# Editing a minibinder against a glycosyl transferase family 28 domain

The target is a glycosyl transferase family 28 C-terminal domain-containing protein from Nitrososphaerota.

Target sequence: MCKYAVINGSHTAMGEILGAKAKPIIGIPVYDEHTNQIKWAEERKLGILAISTKQTVSAVSEIRNNYNKYQENVIEFAKNYDRSGTRKTAKIISEMLED

Starting minibinder: SHPPPSPSILRLIMIVIALFILKFLLKSFDADFVIWFDEHDDDEIDFEIEFSSKNSHESADIIIKMFEEMAKELMEAAQ

In silico complex, binder last:
Amino acid sequence: MCKYAVINGSHTAMGEILGAKAKPIIGIPVYDEHTNQIKWAEERKLGILAISTKQTVSAVSEIRNNYNKYQENVIEFAKNYDRSGTRKTAKIISEMLED
Amino acid sequence: SHPPPSPSILRLIMIVIALFILKFLLKSFDADFVIWFDEHDDDEIDFEIEFSSKNSHESADIIIKMFEEMAKELMEAAQ
């Protein structure tokens, strides 16, 4: 009973998964700026940075073995997520998910 | 003598390998991707792949199909 997502770490993907769906992530950066955003999440135990296949498999094992810890952290993050500027974005994302 | 990985773990490993092989194509499409891993209590792992691209919906479908075909081929080669 654990659900998590592998994402590229764009600001939009981070907001959708961590903020709206409140699920932990494994970040595989496609662009260099993704790495900083994923590290931000890793420092907070919201997710894990993976830059190789080995690191990704290890990250899956870490989340599977510690899922309750990561899930609790993400739920707390999502409750405190600032939605002033992102309220408009979150509303748009919410409307897309209903479709 | 270690038992072989379960079929679900082999699928996970092959999907991850396929993702890294296709990484540069993902960059070409300027796409966000989400690969959902949903683990059930019986050690079955379901995967769902989503792509979002501002360029076209057709490009995302092509990437998903190539990704799935490569993961299947890698899974067959590992047996």
């Amino acid at each position: 009973m654990c659900k998590y997502a592998v994402i590229n770490g764009s600001h939009t993907a981070m907001g959708e998964i961590l903020g709206a769906k409140a699920k932990p992530i494994i970040g595989i950066p496609v662009y260099d700026e993704h790495t900083n955003q994923i590290k931000w999440a890793e420092e907070r135990k919201l997710g894990i940075l993976a830059i190789s296949t080995k690191q990704t498999v290890s990250a899956v094992s870490e989340i599977r073995n510690n899922y309750n810890k990561y899930q609790e952290n993400v739920i707390e993050f999502a409750k405190n997520y600032d939605r002033s500027g992102t309220r408009k974005t979150a509303k748009i994302i919410s409307e897309m998910l209903e479709d | 003598s270690h038992p072989p990985p379960s079929p679900s773990i082999l699928r996970l490993i092959m999907i991850v390998i396929a993702l890294f092989i296709l990484k540069f194509l993902l960059k070409s499409f300027d796409a966000d991707f989400v690969i959902w891993f949903d683990e059930h209590d019986d050690d079955e792992i379901d995967f769902e792949i989503e792509f979002s691209s501002k360029n076209s919906h057709e490009s995302a479908d092509i990437i998903i199909k190539m990704f799935e075909e490569m993961a299947k081929e890698l899974m067959e080669a590992a047996q």

Every structure and binding effect here is a computed best guess, and none has been measured.

Trial 1. If the binder undergoes L26→I and W36→E, its complex with the target is predicted to form more readily. In the binder's first strand, W36 lies across target K3, Y4, A5, I17, K21 and K23. E36 gives up most of that coverage but forms salt bridges with target K21 and K23, which suggests that this lysine-rich patch suits a negative charge. In the first helix, I26 just grazes target V30, where L26 had no steady contact, and binder A31 loses a backbone hydrogen bond to target N8. Neither edit can take sole credit, and both go into the current lead.

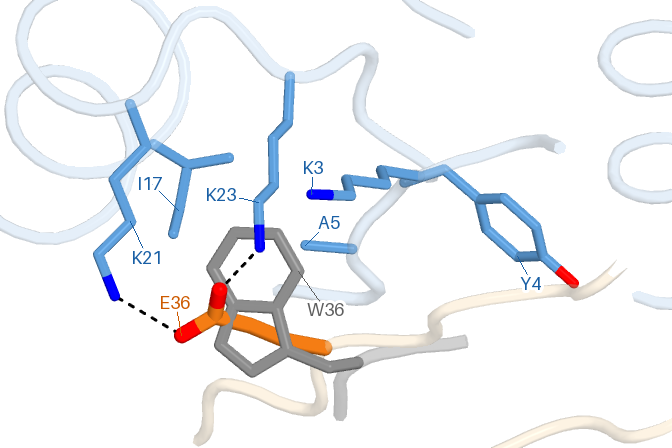
W36→E beside target K3, Y4, A5, I17, K21 and K23, with the old side chain in gray, the new one in orange and target residues in blue. Here and below, any dashes link polar atoms that lie close in one sampled model; the text goes by what most predictions agree on, which may be fewer bonds.

Trial 2. Here's the takeaway for I9→T, I26→V and F37→Y: predicted binding deteriorates. The contacts do not say why. Binder positions 9 and 26 still only brush target R64 and V30, respectively, and Y37 keeps the phenylalanine's backbone pairing with target Y4 and its packing against Y4 and V6. The edits are dropped.

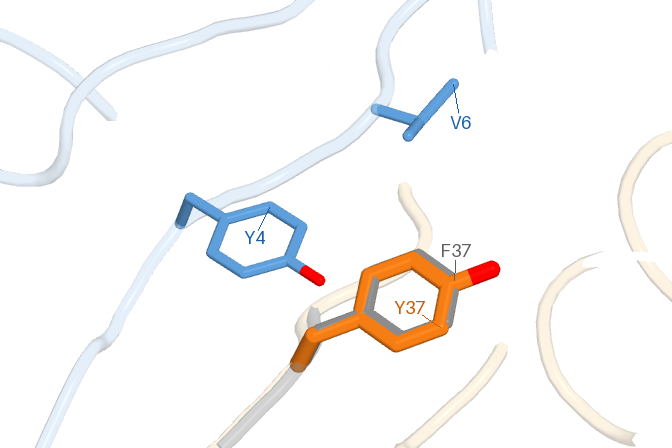
F37→Y with target Y4 and V6.

Trial 3. F33→Q — predicted call: much worse. In the current lead, F33 sits in the first strand and rests against target V6, I7, N8 and I28. With glutamine there, the binder has no reliable placement on the target. A flexible polar side chain is probably a poor substitute for a flat ring on this largely hydrophobic surface, and F33 stays.

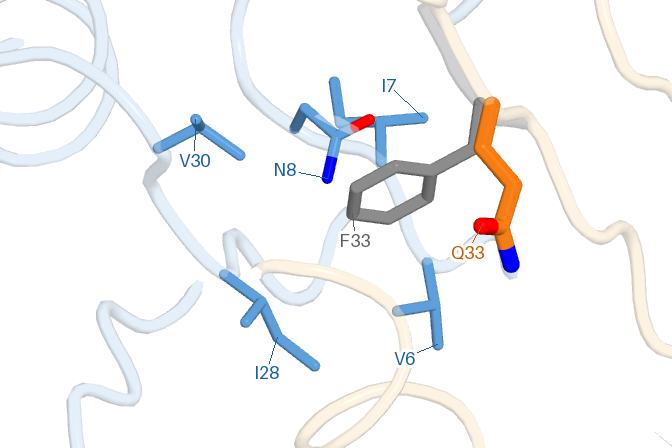
F33→Q with target V6, I7, N8, I28 and V30.

Trial 4. With I17→Y, the complex is expected to form about as readily as before. Binder I17, in the first helix, makes only glancing contact with target T53, while the larger tyrosine settles against it. That extra contact brings no clear gain, so the current lead is unchanged.

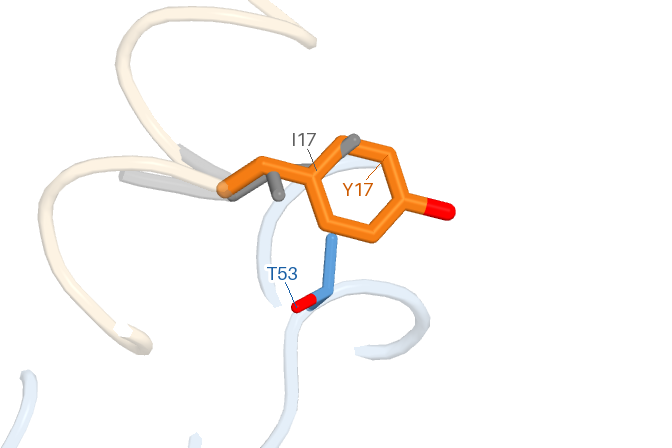
I17→Y with target T53.

Trial 5. For L19→F and E36→R, the takeaway is that modelled binding deteriorates. R36 replaces the salt bridges to target K21 and K23 with a positive charge close to K21, and repulsion is a likely cost. In the first helix, L19 only skims target V6 and I28, whereas F19 reaches I28, I51, S52 and T53. Meanwhile, binder V16 loses contact with target T53, D30 its hydrogen bond to target Y31, and D32 its packing on target N8. Either edit could contribute, and neither is kept.

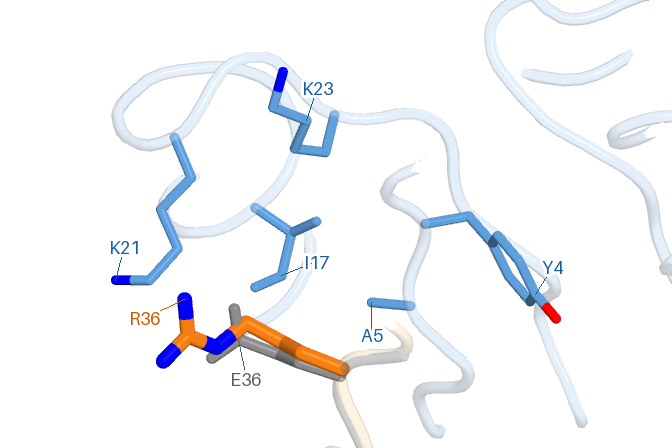
E36→R with target Y4, A5, I17, K21 and K23.

Trial 6. F33→R — computed call: much worse. The ring's contacts with target V6, I7, N8 and I28 give way to a complex that cannot be modelled with confidence. Arginine is large, but its charged tip is costly to bury, so bulk alone seems insufficient here. The edit is discarded.

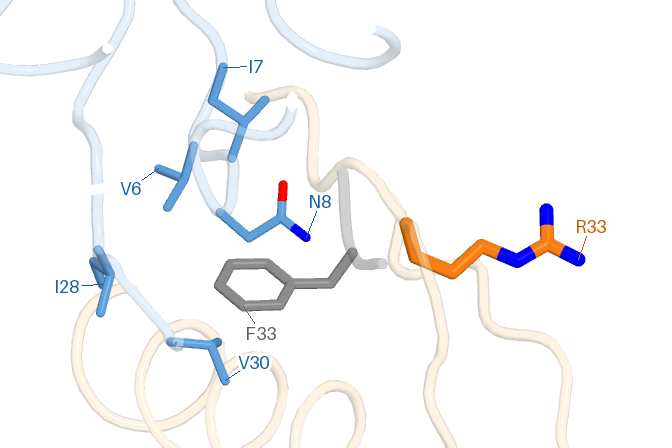
F33→R with target V6, I7, N8, I28 and V30.

Trial 7. If the binder takes on I35→Q, the complex is predicted to form far less readily. I35 pairs with target V6 through a backbone hydrogen bond, and with Q35 no dependable binding arrangement emerges. Glutamine has the same backbone groups, so the bond alone does not explain this. Isoleucine's branched, hydrophobic side chain may help hold the binder's strand in shape, and it stays.

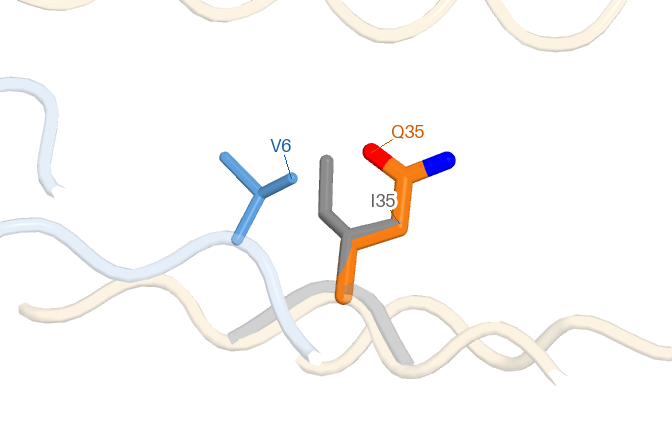
I35→Q with target V6.

Trial 8. Here's the takeaway for I64→E: predicted binding improves. This position lies in the binder's second helix, and neither side chain makes steady contact with the target. The cause may lie in the binder's own fold or overall charge, but the contacts cannot tell us. E64 joins the current lead.

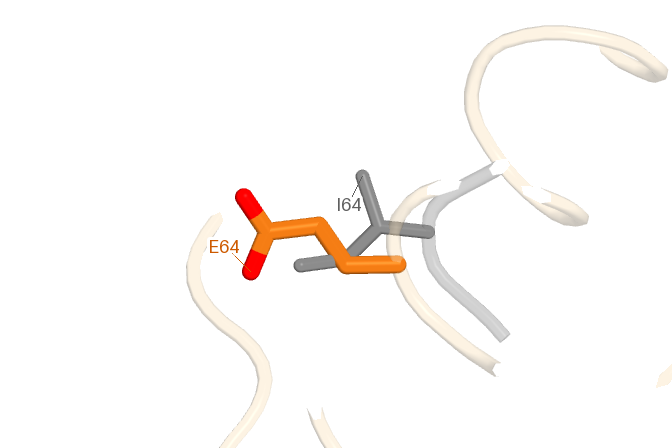
I64→E, with no target residue close enough to draw.

Trial 9. F33→Y — predicted call: worse. Tyrosine preserves the packing against target V6, I7 and N8 and adds a hydrogen bond to the backbone of target I28. The loss is milder than with glutamine or arginine, consistent with a need for the ring. The new bond may not repay the cost of taking the hydroxyl out of water, and the current lead keeps F33.

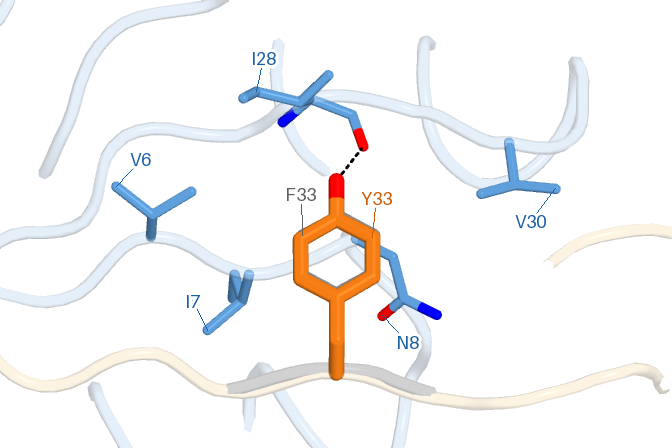
F33→Y with target V6, I7, N8, I28 and V30.

Trial 10. After P5→F, the complex is expected to form about as readily. Position 5 is in the loop near the binder's N-terminus, where neither proline nor phenylalanine has a lasting contact with the target. The ring apparently has nothing to work with, and the edit is not adopted.

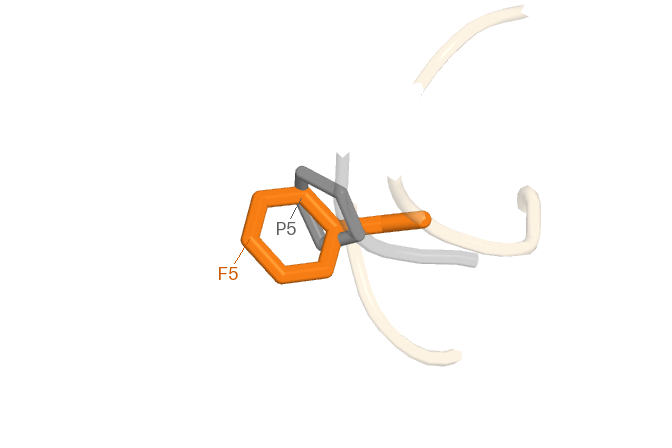
P5→F, with no target residue near enough to show.

Trial 11. The takeaway for S6→P, F20→R and D43→T is that modelled binding deteriorates sharply. F20, in the first helix, nestles against target I28, I51, S52 and T53, while R20 only brushes I51. Binder K23 loses its hydrogen bond to the backbone of target P29 and E39 its packing on target C2, although I13 picks up target V57. Positions 6 and 43 make no steady target contact before or after, so F20→R is the main suspect, though this trial does not isolate it. None of the edits is kept.

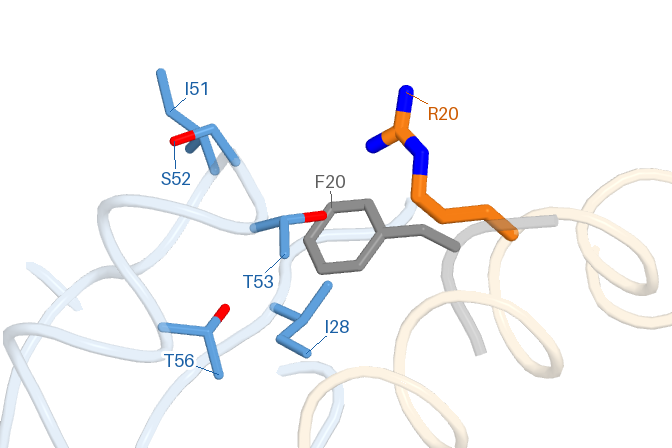
F20→R with target I28, I51, S52, T53 and T56.

Trial 12. F20→R alone — computed call: much worse. This edit is therefore enough by itself for a large loss. Here R20 does lie against target I28, I51 and S52, and hydrogen bonds to the backbones of A50 and S52. But it loses the phenylalanine's contact with target T53, as does binder V16, and binder E39 comes away from target C2. Polar bonds seem unable to replace a hydrophobic ring between these isoleucines, so F20 stays.

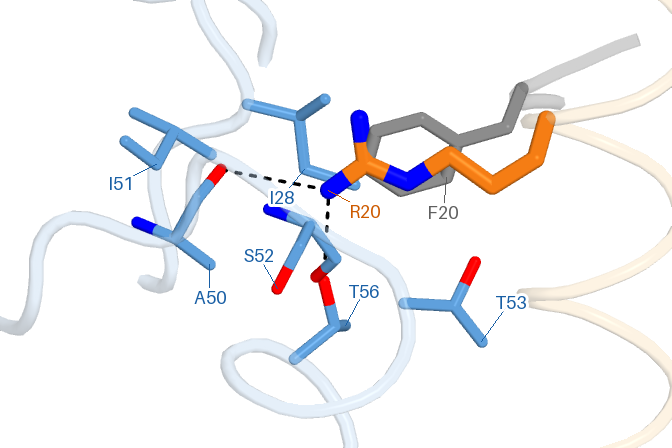
F20→R with target I28, A50, I51, S52, T53 and T56.

Trial 13. If the binder undergoes F33→L and V34→I, the complex is predicted to form much less readily. L33 hardly reaches target V6, I7 and N8, which the ring covered, and binder D32 stops packing on N8. Next along the strand, I34 keeps the valine's contacts with target I7 and I17 and adds A13. The thinner packing at position 33 looks the likelier cause, but both edits arrive together and both are dropped.

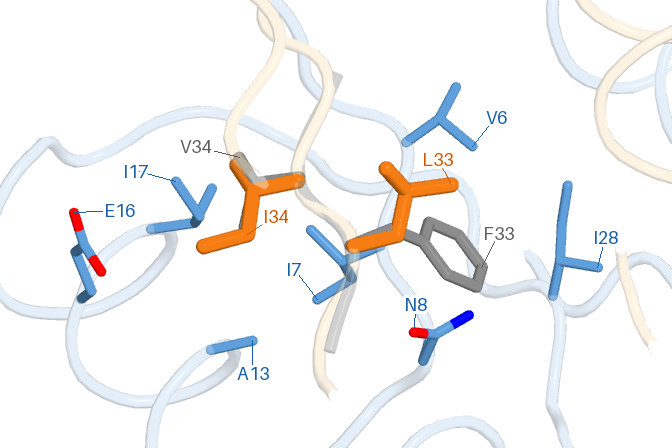
V34→I and F33→L with target V6, I7, N8, A13, E16, I17 and I28.

Trial 14. Here's the takeaway for P5→F, K27→A and F33→L: predicted binding deteriorates badly. Binder K27, in the first helix, leans on target V30 and Y31 and makes a backbone hydrogen bond to Y31, while the short A27 scarcely meets either. L33 trades the ring's packing for a backbone hydrogen bond to target N8, and F5 stays out of contact. Binder I13 and L19 gain packing, but V16 loses target T53, and D30 and D32 lose hydrogen bonds to target Y31 and N8, respectively. The blame cannot be divided, and the current lead stands.

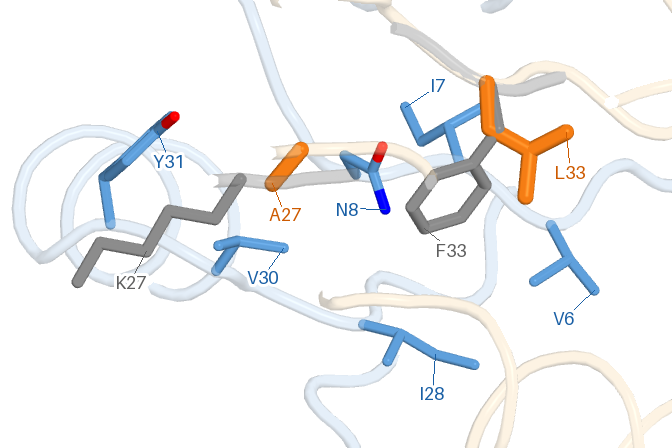
F33→L and K27→A with target V6, I7, N8, I28, V30 and Y31.

Trial 15. K27→L, F37→R and K54→Q — predicted call: much worse. The binder finds no trustworthy position, so there are no new contacts to read. In the current lead, K27 engages target V30 and Y31, F37 lies on target Y4 and V6, and the loop residue K54 grazes target T12. A charge against Y4 and V6 is one plausible problem, though the other edits may matter too. All are left behind.

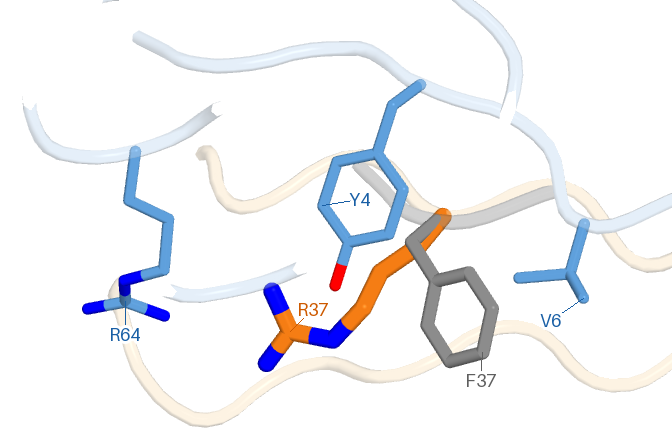
F37→R with target Y4, V6 and R64.

Trial 16. With V16→I, I17→L and A31→L, the complex is expected to form more readily. In the first helix, I16 keeps the valine's contacts with target T53 and T56 and extends to V57 on the same target helix. L17 and the loop residue L31 only skim target T53 and N8, respectively, as their predecessors did. Fuller hydrophobic packing at position 16 is the most visible explanation, though it is not tested alone. All three edits enter the current lead.

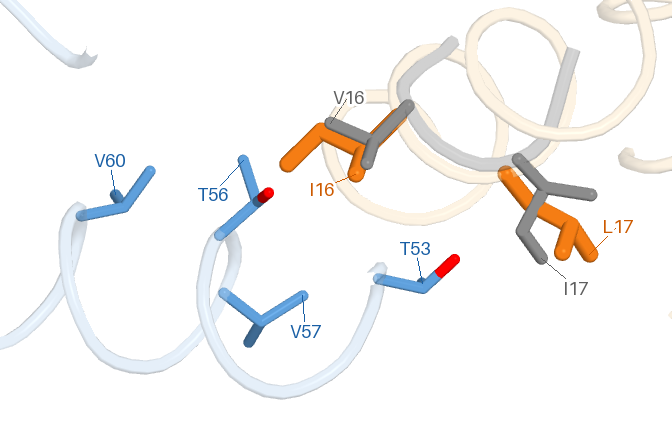
V16→I and I17→L with target T53, T56, V57 and V60.

Trial 17. For F33→L on its own, the takeaway is that modelled binding deteriorates steeply. The packing against target V6, I7 and N8 again gives way to a backbone hydrogen bond to N8. Binder L17 gains packing on target T53 as I16 loses it, and K27 and D32 lose hydrogen bonds to target Y31 and N8, respectively. Leucine is hydrophobic, so this site seems to need the ring's size and flat shape as well. F33 remains.

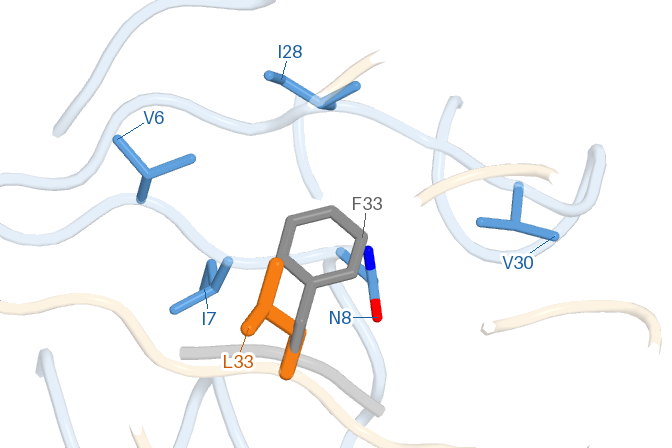
F33→L with target V6, I7, N8, I28 and V30.

Trial 18. F37→M — computed call: better. M37 preserves the backbone pairing with target Y4 and the packing on Y4 and V6, and it also reaches A5. The gain comes even though binder E39 loses its hydrogen bond and packing with target Y4, and D41 its hydrogen bond to the backbone of target M1. A flexible nonpolar chain may follow this strand better than a rigid ring. The edit is kept.

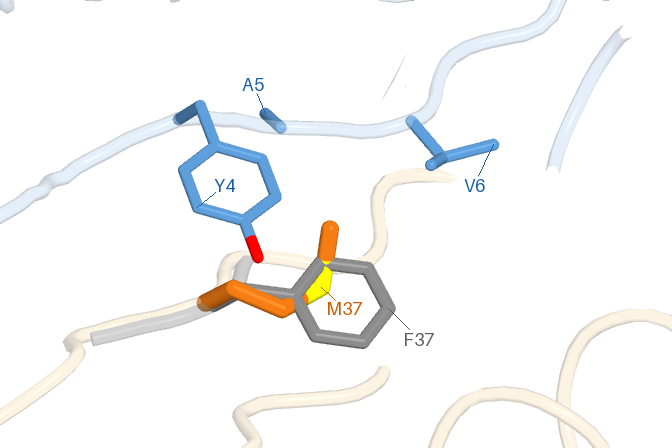
F37→M with target Y4, A5 and V6.

The best design overall carries V16→I, I17→L, L26→I, A31→L, W36→E, F37→M and I64→E. It is predicted to bind far better than the starting design, with a confidently modelled interface.

Final sequence: SHPPPSPSILRLIMIILALFILKFLIKSFDLDFVIEMDEHDDDEIDFEIEFSSKNSHESADIIEKMFEEMAKELMEAAQ

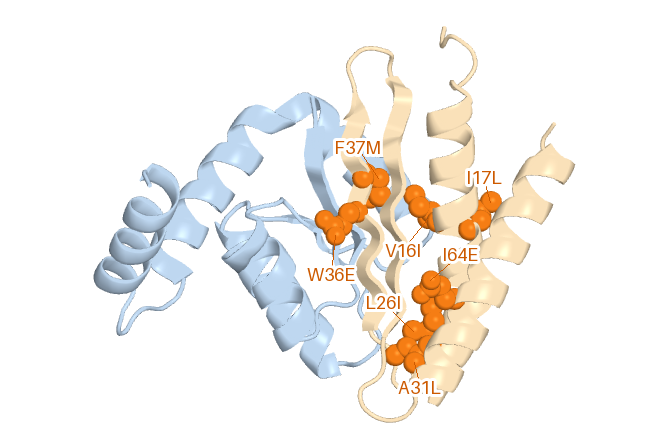
The final complex, with the target in pale blue, the binder in pale orange and the side chains that differ from the start as orange spheres.

So what does this target want? The predictions favor a binder strand that pairs with the target's own, with backbone hydrogen bonds from binder positions 35, 37 and 39 to target V6, Y4 and C2. Along that strand they favor phenylalanine at 33, isoleucine over glutamine at 35, and methionine at 37. Glutamate at 36, facing target K21 and K23, appears to suit, and binder E39 forms a salt bridge with target R64.

Beside the strand, the predictions favor a helix that sets F20 against target I28 and I51, with aliphatic side chains at 12 and 16 on the target helix running from T53 to V60. Binder K23, K27, D30 and D32 add hydrogen bonds to target P29, Y31, N8 and S10, though none of these is tested alone. Glutamate at 64 is also favored, for reasons the interface does not reveal.

The predictions argue against glutamine, arginine, leucine and even tyrosine at 33, against arginine at 20, and probably against a positive charge at 36. New hydrogen bonds at 20 and 33 do not make up for giving up phenylalanine at either position.